Shaping a nanobody against an MpsC domain protein

The target was an MpsC domain-containing protein from an unclassified member of the Bacillota, annotated as part of a Na+-translocating system that generates membrane potential. The nanobody's site was mostly helical, with a few loop residues alongside.

Target sequence: MMRTKGQIEAEISQAILKFEKEHIGRGPEEIRAFVVADMIVVRERGVLTPAEIHLAATSDGKELIKQFRACLVQNSRMLLTSMIREITGRETVALHSDVCTSSGERVLVFCLDDDVDVLGERGKK

Starting nanobody: QVQLQESGGGLVQAGGSLRLSCAASAALSSLIVIGWYRQAPGKERAAAAAALGNTLERAADSVKGRFTISRDNAKNTVYLQMNSLKPEDTAVYYCAADFPTDPDELYWGQGTQVTVSS

Predicted structure:
């Protein structure tokens, strides 16, 4: 059963939110996923905990936060890409991430082996 | 309200070791982030080591390889193991944490003095 772009994006957002809660103990204030052909962009707001916000006040603390968040993604690559495969049927050939310690935003980019199949694309009626 | 209490500070010779403790009044399994901070005389409070959840930990570059954060969930206690201590490690050491049950609050201990003699 083929799903709309919006349905796939919602499933991705929910899977990433669950991952955040299970591995960090807290979800972002807002999460949105965007499917763009063979790429998935996940944008999260409000990802920093109060302790991380306090750490971000110093350059050493900012570096610690970036290292934590990068290691989390690296250590969880297989789990994250497995969730994307289950939702989209596509393999991830590259995964990029970054956290902005001043804004408290994070981006994840999954680069896939092919376009995501979506219902209703290109006017099929 | 969650309370954090540090202990284990004291006077130690350069090259020695010390283990600080941070006792929590709430379960450690509910910790999101815990950090050890230090403030030397005349300086701003700076992070020394931090842990995210139960799995990730990092020490600041200035103490990398010498300080390790750990926990004992049965005792609701977080530790800072400090090895190869140097006089520049002399400071008041604080623990700070947030908890999922009150995720908008950062809780601080009172601090424990560590003095490293040359």
């Amino acid at each position: 059963m083929m799903r709309t772009k919006g349905q796939i994006e919602a499933e991705i957002s929910q899977a990433i939110l669950k991952f955040e809660k299970e591995h960090i103990g807290r979800g972002p204030e807002e999460i949105r996923a965007f499917v763009v052909a063979d790429m998935i962009v996940v944008r999260e707001r409000g990802v920093l905990t109060p302790a991380e916000i306090h750490l971000a006040a110093t350059s050493d603390g900012k570096e610690l936060i970036k290292q934590f968040r990068a290691c989390l993604v690296q250590n969880s690559r297989m789990l994250l890409t497995s969730m994307i495969r289950e939702i989209t049927g596509r393999e991830t050939v590259a995964l990029h991430s970054d956290v902005c310690t001043s804004s408290g935003e994070r981006v994840l980019v999954f680069c896939l082996d092919d376009d995501v199949d979506v219902l209703g694309e290109r006017g099929k009626k | 309200q969650v309370q954090l209490q540090e202990s284990g500070g004291g006077l130690v010779q350069a090259g020695g070791s010390l283990r600080l403790s941070c006792a929590a009044s709430a379960a450690l399994s509910s910790l999101i982030v815990i950090g050890w901070y230090r403030q030397a005389p005349g300086k701003e409070r700076a992070a020394a080591a931090a842990a995210l959840g139960n799995t990730l930990e990092r020490a600041a570059d200035s103490v990398k390889g010498r300080f390790t954060i750990s926990r004992d969930n049965a005792k609701n206690t977080v530790y800072l193991q400090m090895n190869s201590l140097k006089p520049e490690d002399t400071a008041v050491y604080y623990c700070a944490a947030d908890f999922p049950t009150d995720p908008d609050e950062l809780y601080w201990g009172q601090g424990t003095q560590v003095t490293v003699s040359s």

All structures and binding effects described here were computed, not measured. Residues are numbered sequentially along each chain, without an antibody numbering scheme.

In the starting model, the nanobody's CDR2 loop lay against the target's Leu64, Phe68 and Leu72. CDR1 and CDR3 met the target around Thr49 and Ala51, while framework residues Tyr37 and Trp108 rested on its His54. Each variant was made from the baseline, the best design up to that point, and compared with it.

1. Leu56Arg + Pro103Glu + Glu105Asp changed a CDR2 leucine that lay against the target's Phe68 and Leu72, plus two CDR3 residues that only grazed the surface around its Pro50. The modelled interface deteriorated sharply, and no reliable binding pose emerged. A charge beside hydrophobic residues may have been costly, but the three effects could not be separated.

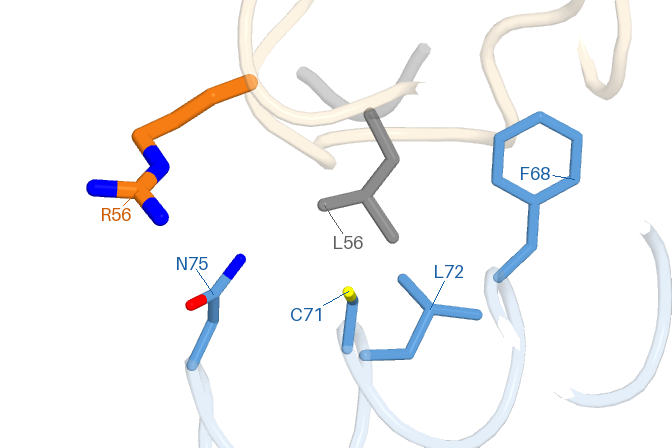
Leu56Arg near target Phe68, Cys71 and Leu72, with the old side chain in gray, the new one in orange and target residues in blue. Here and below, any dashes link polar atoms that lie close in one sampled model; the discussion ignores those that don't recur across predictions.

2. Leu56Asn replaced the same leucine, next to the target's Phe68 and Leu72, with a neutral polar residue. The modelled interface held about level, and leucine stayed. Asparagine only brushed the target's Phe68, Cys71 and Leu72, suggesting that close packing here was dispensable.

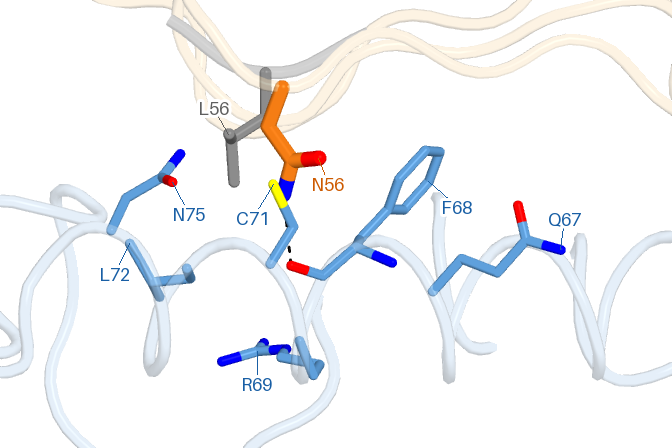
Leu56Asn beside target Phe68, Cys71 and Leu72.

3. Ala50Pro altered a small CDR2 residue in contact with the target's Phe68. The result was a large deterioration of the modelled interface, with no dependable placement of the nanobody. Proline restricts the backbone and lacks an amide hydrogen, so it may have distorted the strand leading into the loop.

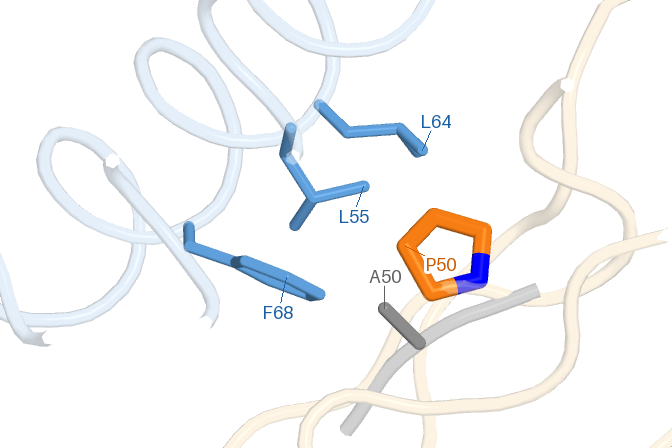
Ala50Pro, overlaid on the earlier design's pose, with target Leu55, Leu64 and Phe68.

4. Leu52Met exchanged another CDR2 neighbour of the target's Phe68. The modelled interface improved, and this variant became the baseline. Methionine kept that contact and also reached the target's Glu52, while binder Leu56 gained contact with target Cys71. A flexible, unbranched side chain probably fitted this space more easily.

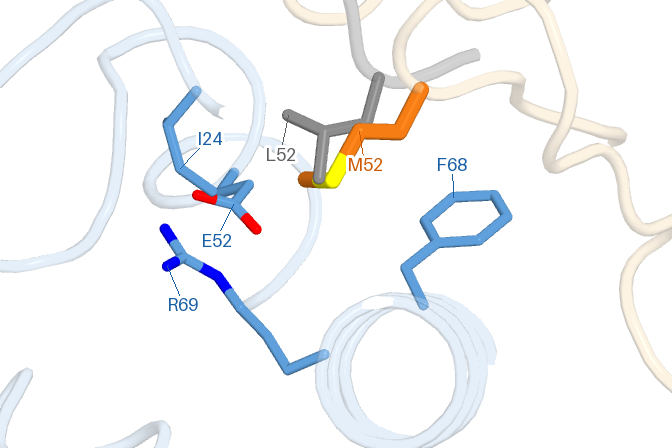
Leu52Met among target Ile24, Glu52, Phe68 and Arg69.

5. Ala59Leu enlarged a CDR2 residue that scarcely reached the target's Leu64. The modelled interface deteriorated severely, leaving the pose uncertain. Leucine may have been too bulky for the position, though there were no trustworthy contacts to confirm this.

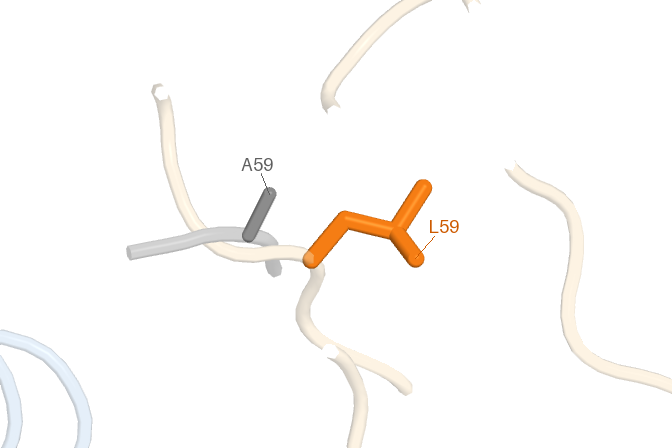
Ala59Leu, with no target residue close enough to be drawn.

6. Ala51Thr + Ala59Ser + Asp98Glu changed two CDR2 alanines that skimmed the target's Phe68 and Leu64, respectively, and a CDR3 aspartate hydrogen-bonded to its Thr49 and Ala51 backbone. Together they made the modelled interface much worse. Glutamate nevertheless kept both hydrogen bonds, and the other two residues remained marginal, so the contacts did not explain the loss.

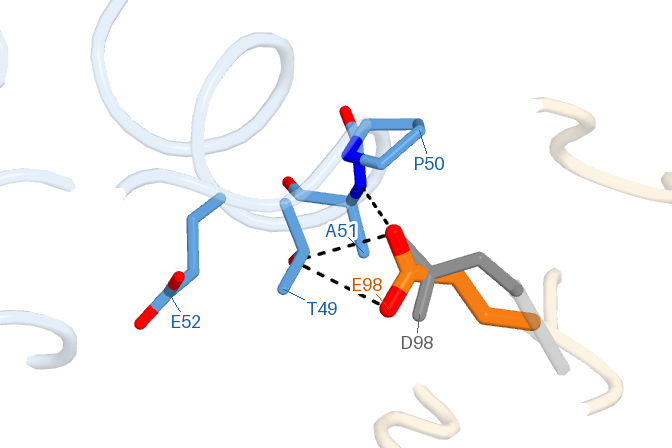
Asp98Glu beside target Thr49, Pro50, Ala51 and Glu52.

7. Asn54Ser shortened a CDR2 residue that had no consistent contact with the target. The modelled interface improved, and serine was carried forward. It made no lasting contact either. Elsewhere, binder Arg58 lost a hydrogen bond to target Gln67, and binder Asp61 no longer sat close to target Asp60. Less repulsion between those aspartates may have contributed.

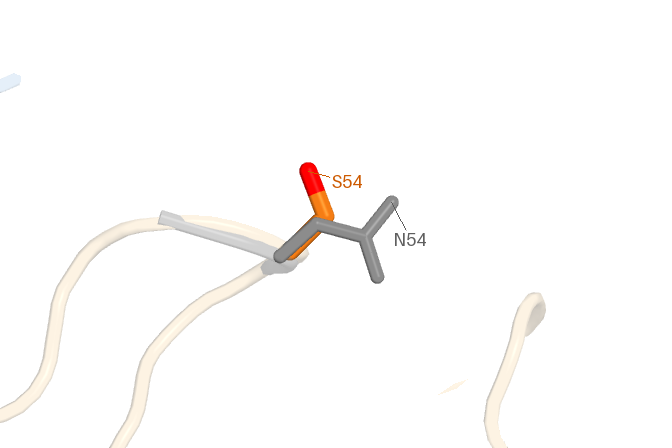
Asn54Ser, with no target residue near enough to show.

8. Ile32Tyr put an aromatic ring in CDR1, where isoleucine had rested on the target's Ile24. The modelled interface deteriorated greatly. Tyrosine retained that contact, reached the target's Thr49 and Phe68, and hydrogen-bonded to its Glu52. However, binder Val33, Ser62 and Asp98 each lost a contact, and binder Asp61 again approached target Asp60. The ring may have gained its contacts by shifting the wider interface.

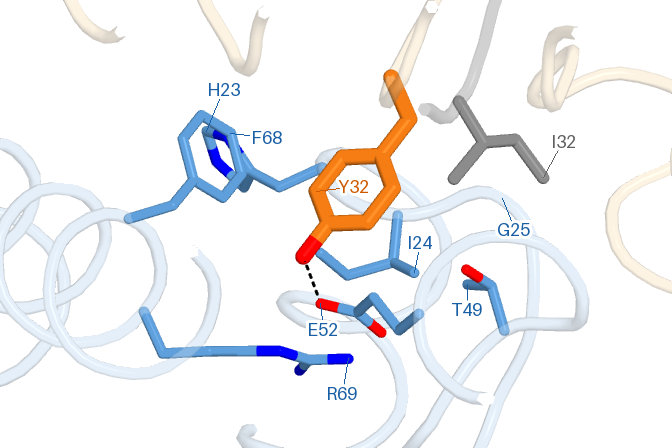
Ile32Tyr with target Ile24, Thr49, Glu52 and Phe68.

9. Ile32Tyr + Gly53Arg + Asp104Glu combined that mutation beside target Ile24 with changes to a CDR2 glycine lacking stable contacts and a CDR3 aspartate salt-bridged to target Arg26. A steep deterioration of the modelled interface followed. Tyrosine again bonded to target Glu52, which binder Val33 no longer touched. Arginine hydrogen-bonded to the backbone of target His23 and Ile24, but glutamate lost the salt bridge. The added bonds apparently could not offset the disruption.

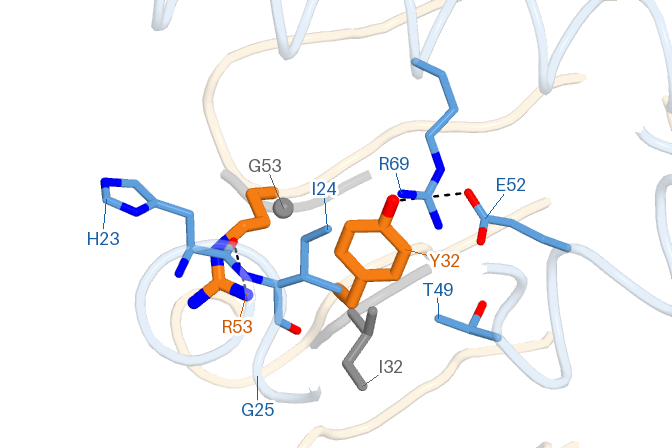
Ile32Tyr + Gly53Arg near target His23, Ile24, Thr49 and Glu52.

10. Ile32Val trimmed one carbon from the side chain touching the target's Ile24. The modelled interface deteriorated sharply. Valine made no sustained target contact, and binder Asp61 moved close to target Asp60. It was probably just too short to bridge the gap.

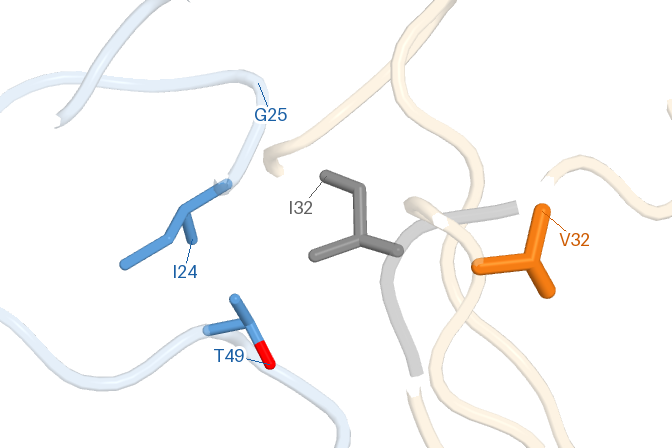
Ile32Val near target Ile24, Gly25 and Thr49.

11. Leu56Ile moved the branch point of a side chain lying against the target's Phe68, Cys71 and Leu72. The modelled interface deteriorated, so the baseline stood. Isoleucine touched the same three residues, leaving no clear explanation in the contacts.

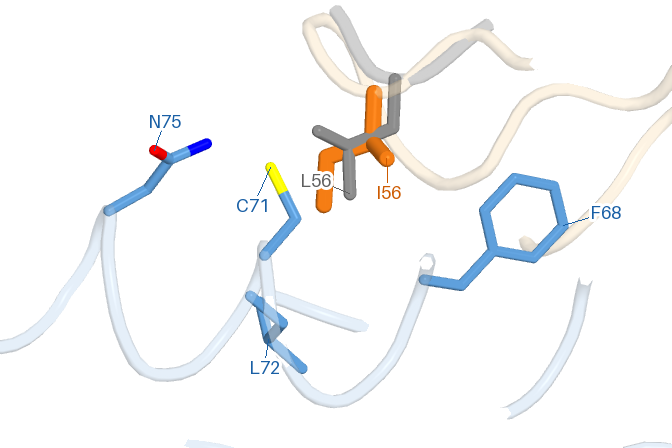
Leu56Ile beside target Phe68, Cys71, Leu72 and Asn75.

12. Pro103Asp placed an acid in CDR3, where proline had leaned on the target's Arg26. This worsened the modelled interface. Despite its opposite charge, aspartate formed no steady contact with that arginine or any other target residue. Proline's nonpolar surface or rigidity may have been more useful.

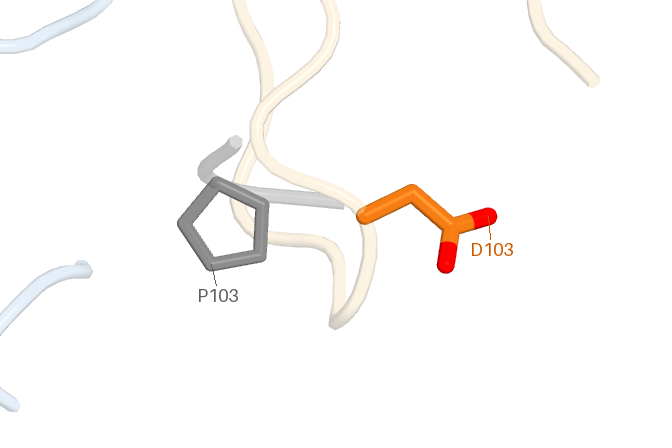
Pro103Asp, with the old binder overlaid on the new pose and no target residue close enough to draw.

13. Leu56Phe + Pro103Ile + Leu106Val changed residues touching, respectively, the target's Phe68 patch, its Arg26, and its Pro50, Ala51 and His54. The modelled interface was about as good as before, and the variant was not kept. Phenylalanine traded target Leu72 for Gln67, isoleucine made only glancing contacts, and valine lost target Ala51. Binder Ala50 and Arg58 left target Phe68, while binder Met52 gained target Leu64 and Ile65. Gains and losses may have cancelled.

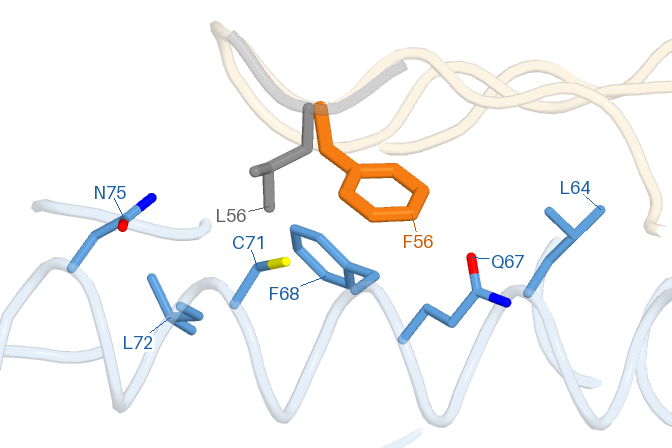
Leu56Phe among target Gln67, Phe68, Cys71 and Leu72.

14. Ile32Asp introduced a charge at the hydrophobic contact with the target's Ile24. The modelled interface deteriorated. Aspartate found no stable partner, and CDR3 lost contacts with the target's Pro50 and Arg26, including the salt bridge. Like valine, aspartate probably lacked the necessary nonpolar reach.

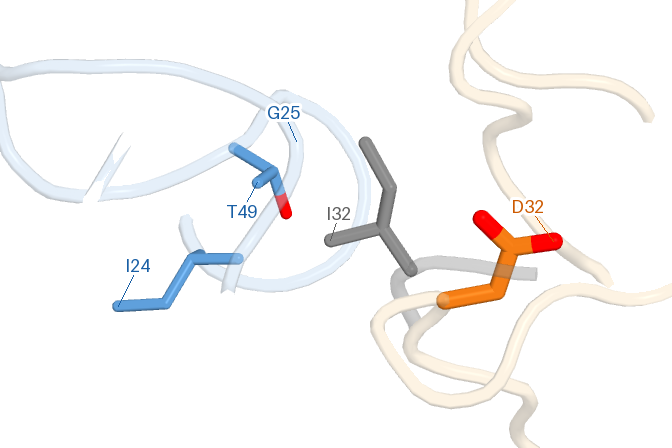
Ile32Asp near target Ile24, Gly25 and Thr49.

15. Leu56Ile + Pro100Ala + Asp104Glu altered the leucine on the target's Phe68 patch, a CDR3 proline against its Gly25, and the aspartate paired with its Arg26. The modelled interface improved, and all three mutations entered the baseline. Each new residue kept those partners. Binder Arg58 shifted its packing from target Leu64 to Gln67, while binder Ser62 and Asp98 each lost a contact. Since Leu56Ile alone had been unfavorable, the CDR3 changes probably helped, perhaps by letting the loop settle differently, but neither was tested alone.

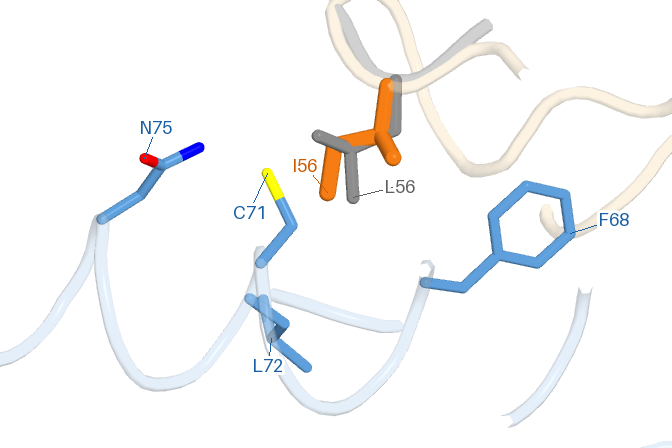
Leu56Ile with target Phe68, Cys71, Leu72 and Asn75.

16. Met52Leu + Arg58Tyr + Pro103Phe replaced the methionine on target Phe68, an arginine that touched the same ring and hydrogen-bonded to target Gln67, and the proline on target Arg26. The modelled interface deteriorated heavily. Leucine and phenylalanine kept their predecessors' partners, but tyrosine packed only against target Leu64. Binder Ile32 also left target Ile24, and binder Glu104 lost its salt bridge. Removing the arginine and undoing the earlier methionine gain may both have mattered.

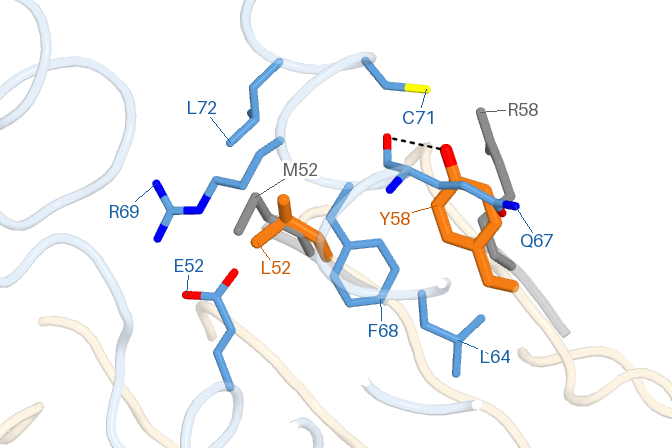
Arg58Tyr + Met52Leu near target Glu52, Leu64, Gln67 and Phe68.

The best design was variant 15, carrying Leu52Met + Asn54Ser + Leu56Ile + Pro100Ala + Asp104Glu. Its modelled interface was greatly improved over the start and was predicted with confidence.

Final nanobody: QVQLQESGGGLVQAGGSLRLSCAASAALSSLIVIGWYRQAPGKERAAAAAAMGSTIERAADSVKGRFTISRDNAKNTVYLQMNSLKPEDTAVYYCAADFATDPEELYWGQGTQVTVSS

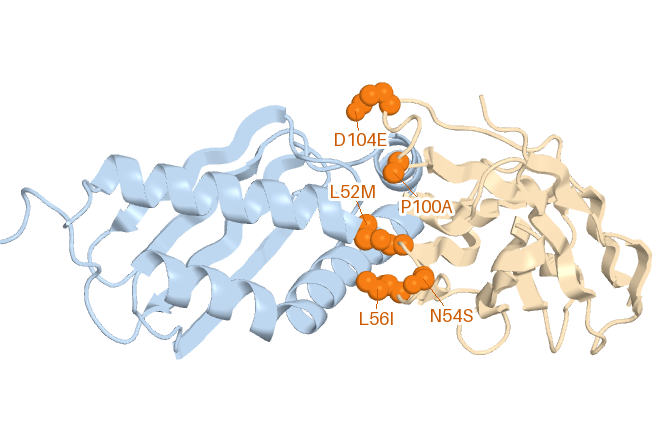
The final complex, with the target in pale blue, the binder in pale orange and side chains that differ from the start as orange spheres.

Against this target, the predictions favored covering Phe68 and its neighbours with nonpolar CDR2 side chains: a small Ala50, a flexible Met52 and a more tolerant position 56. Binder Arg58 added a hydrogen bond to target Gln67, and serine was preferred at binder position 54. Opposite target Ile24, binder Ile32 outperformed shorter, charged and aromatic replacements.

In CDR3, the favored design kept Asp98 bonded to the target's Thr49 and Ala51 backbone, and met target Arg26 with a nonpolar Pro103 and an acid at position 104. Binder Tyr37, Leu106 and Trp108 supplied hydrophobic packing around target His54, though none was tested individually. The predictions argued against proline at binder position 50, leucine at 59 and aspartate at 103, and against adding contacts at the expense of existing ones.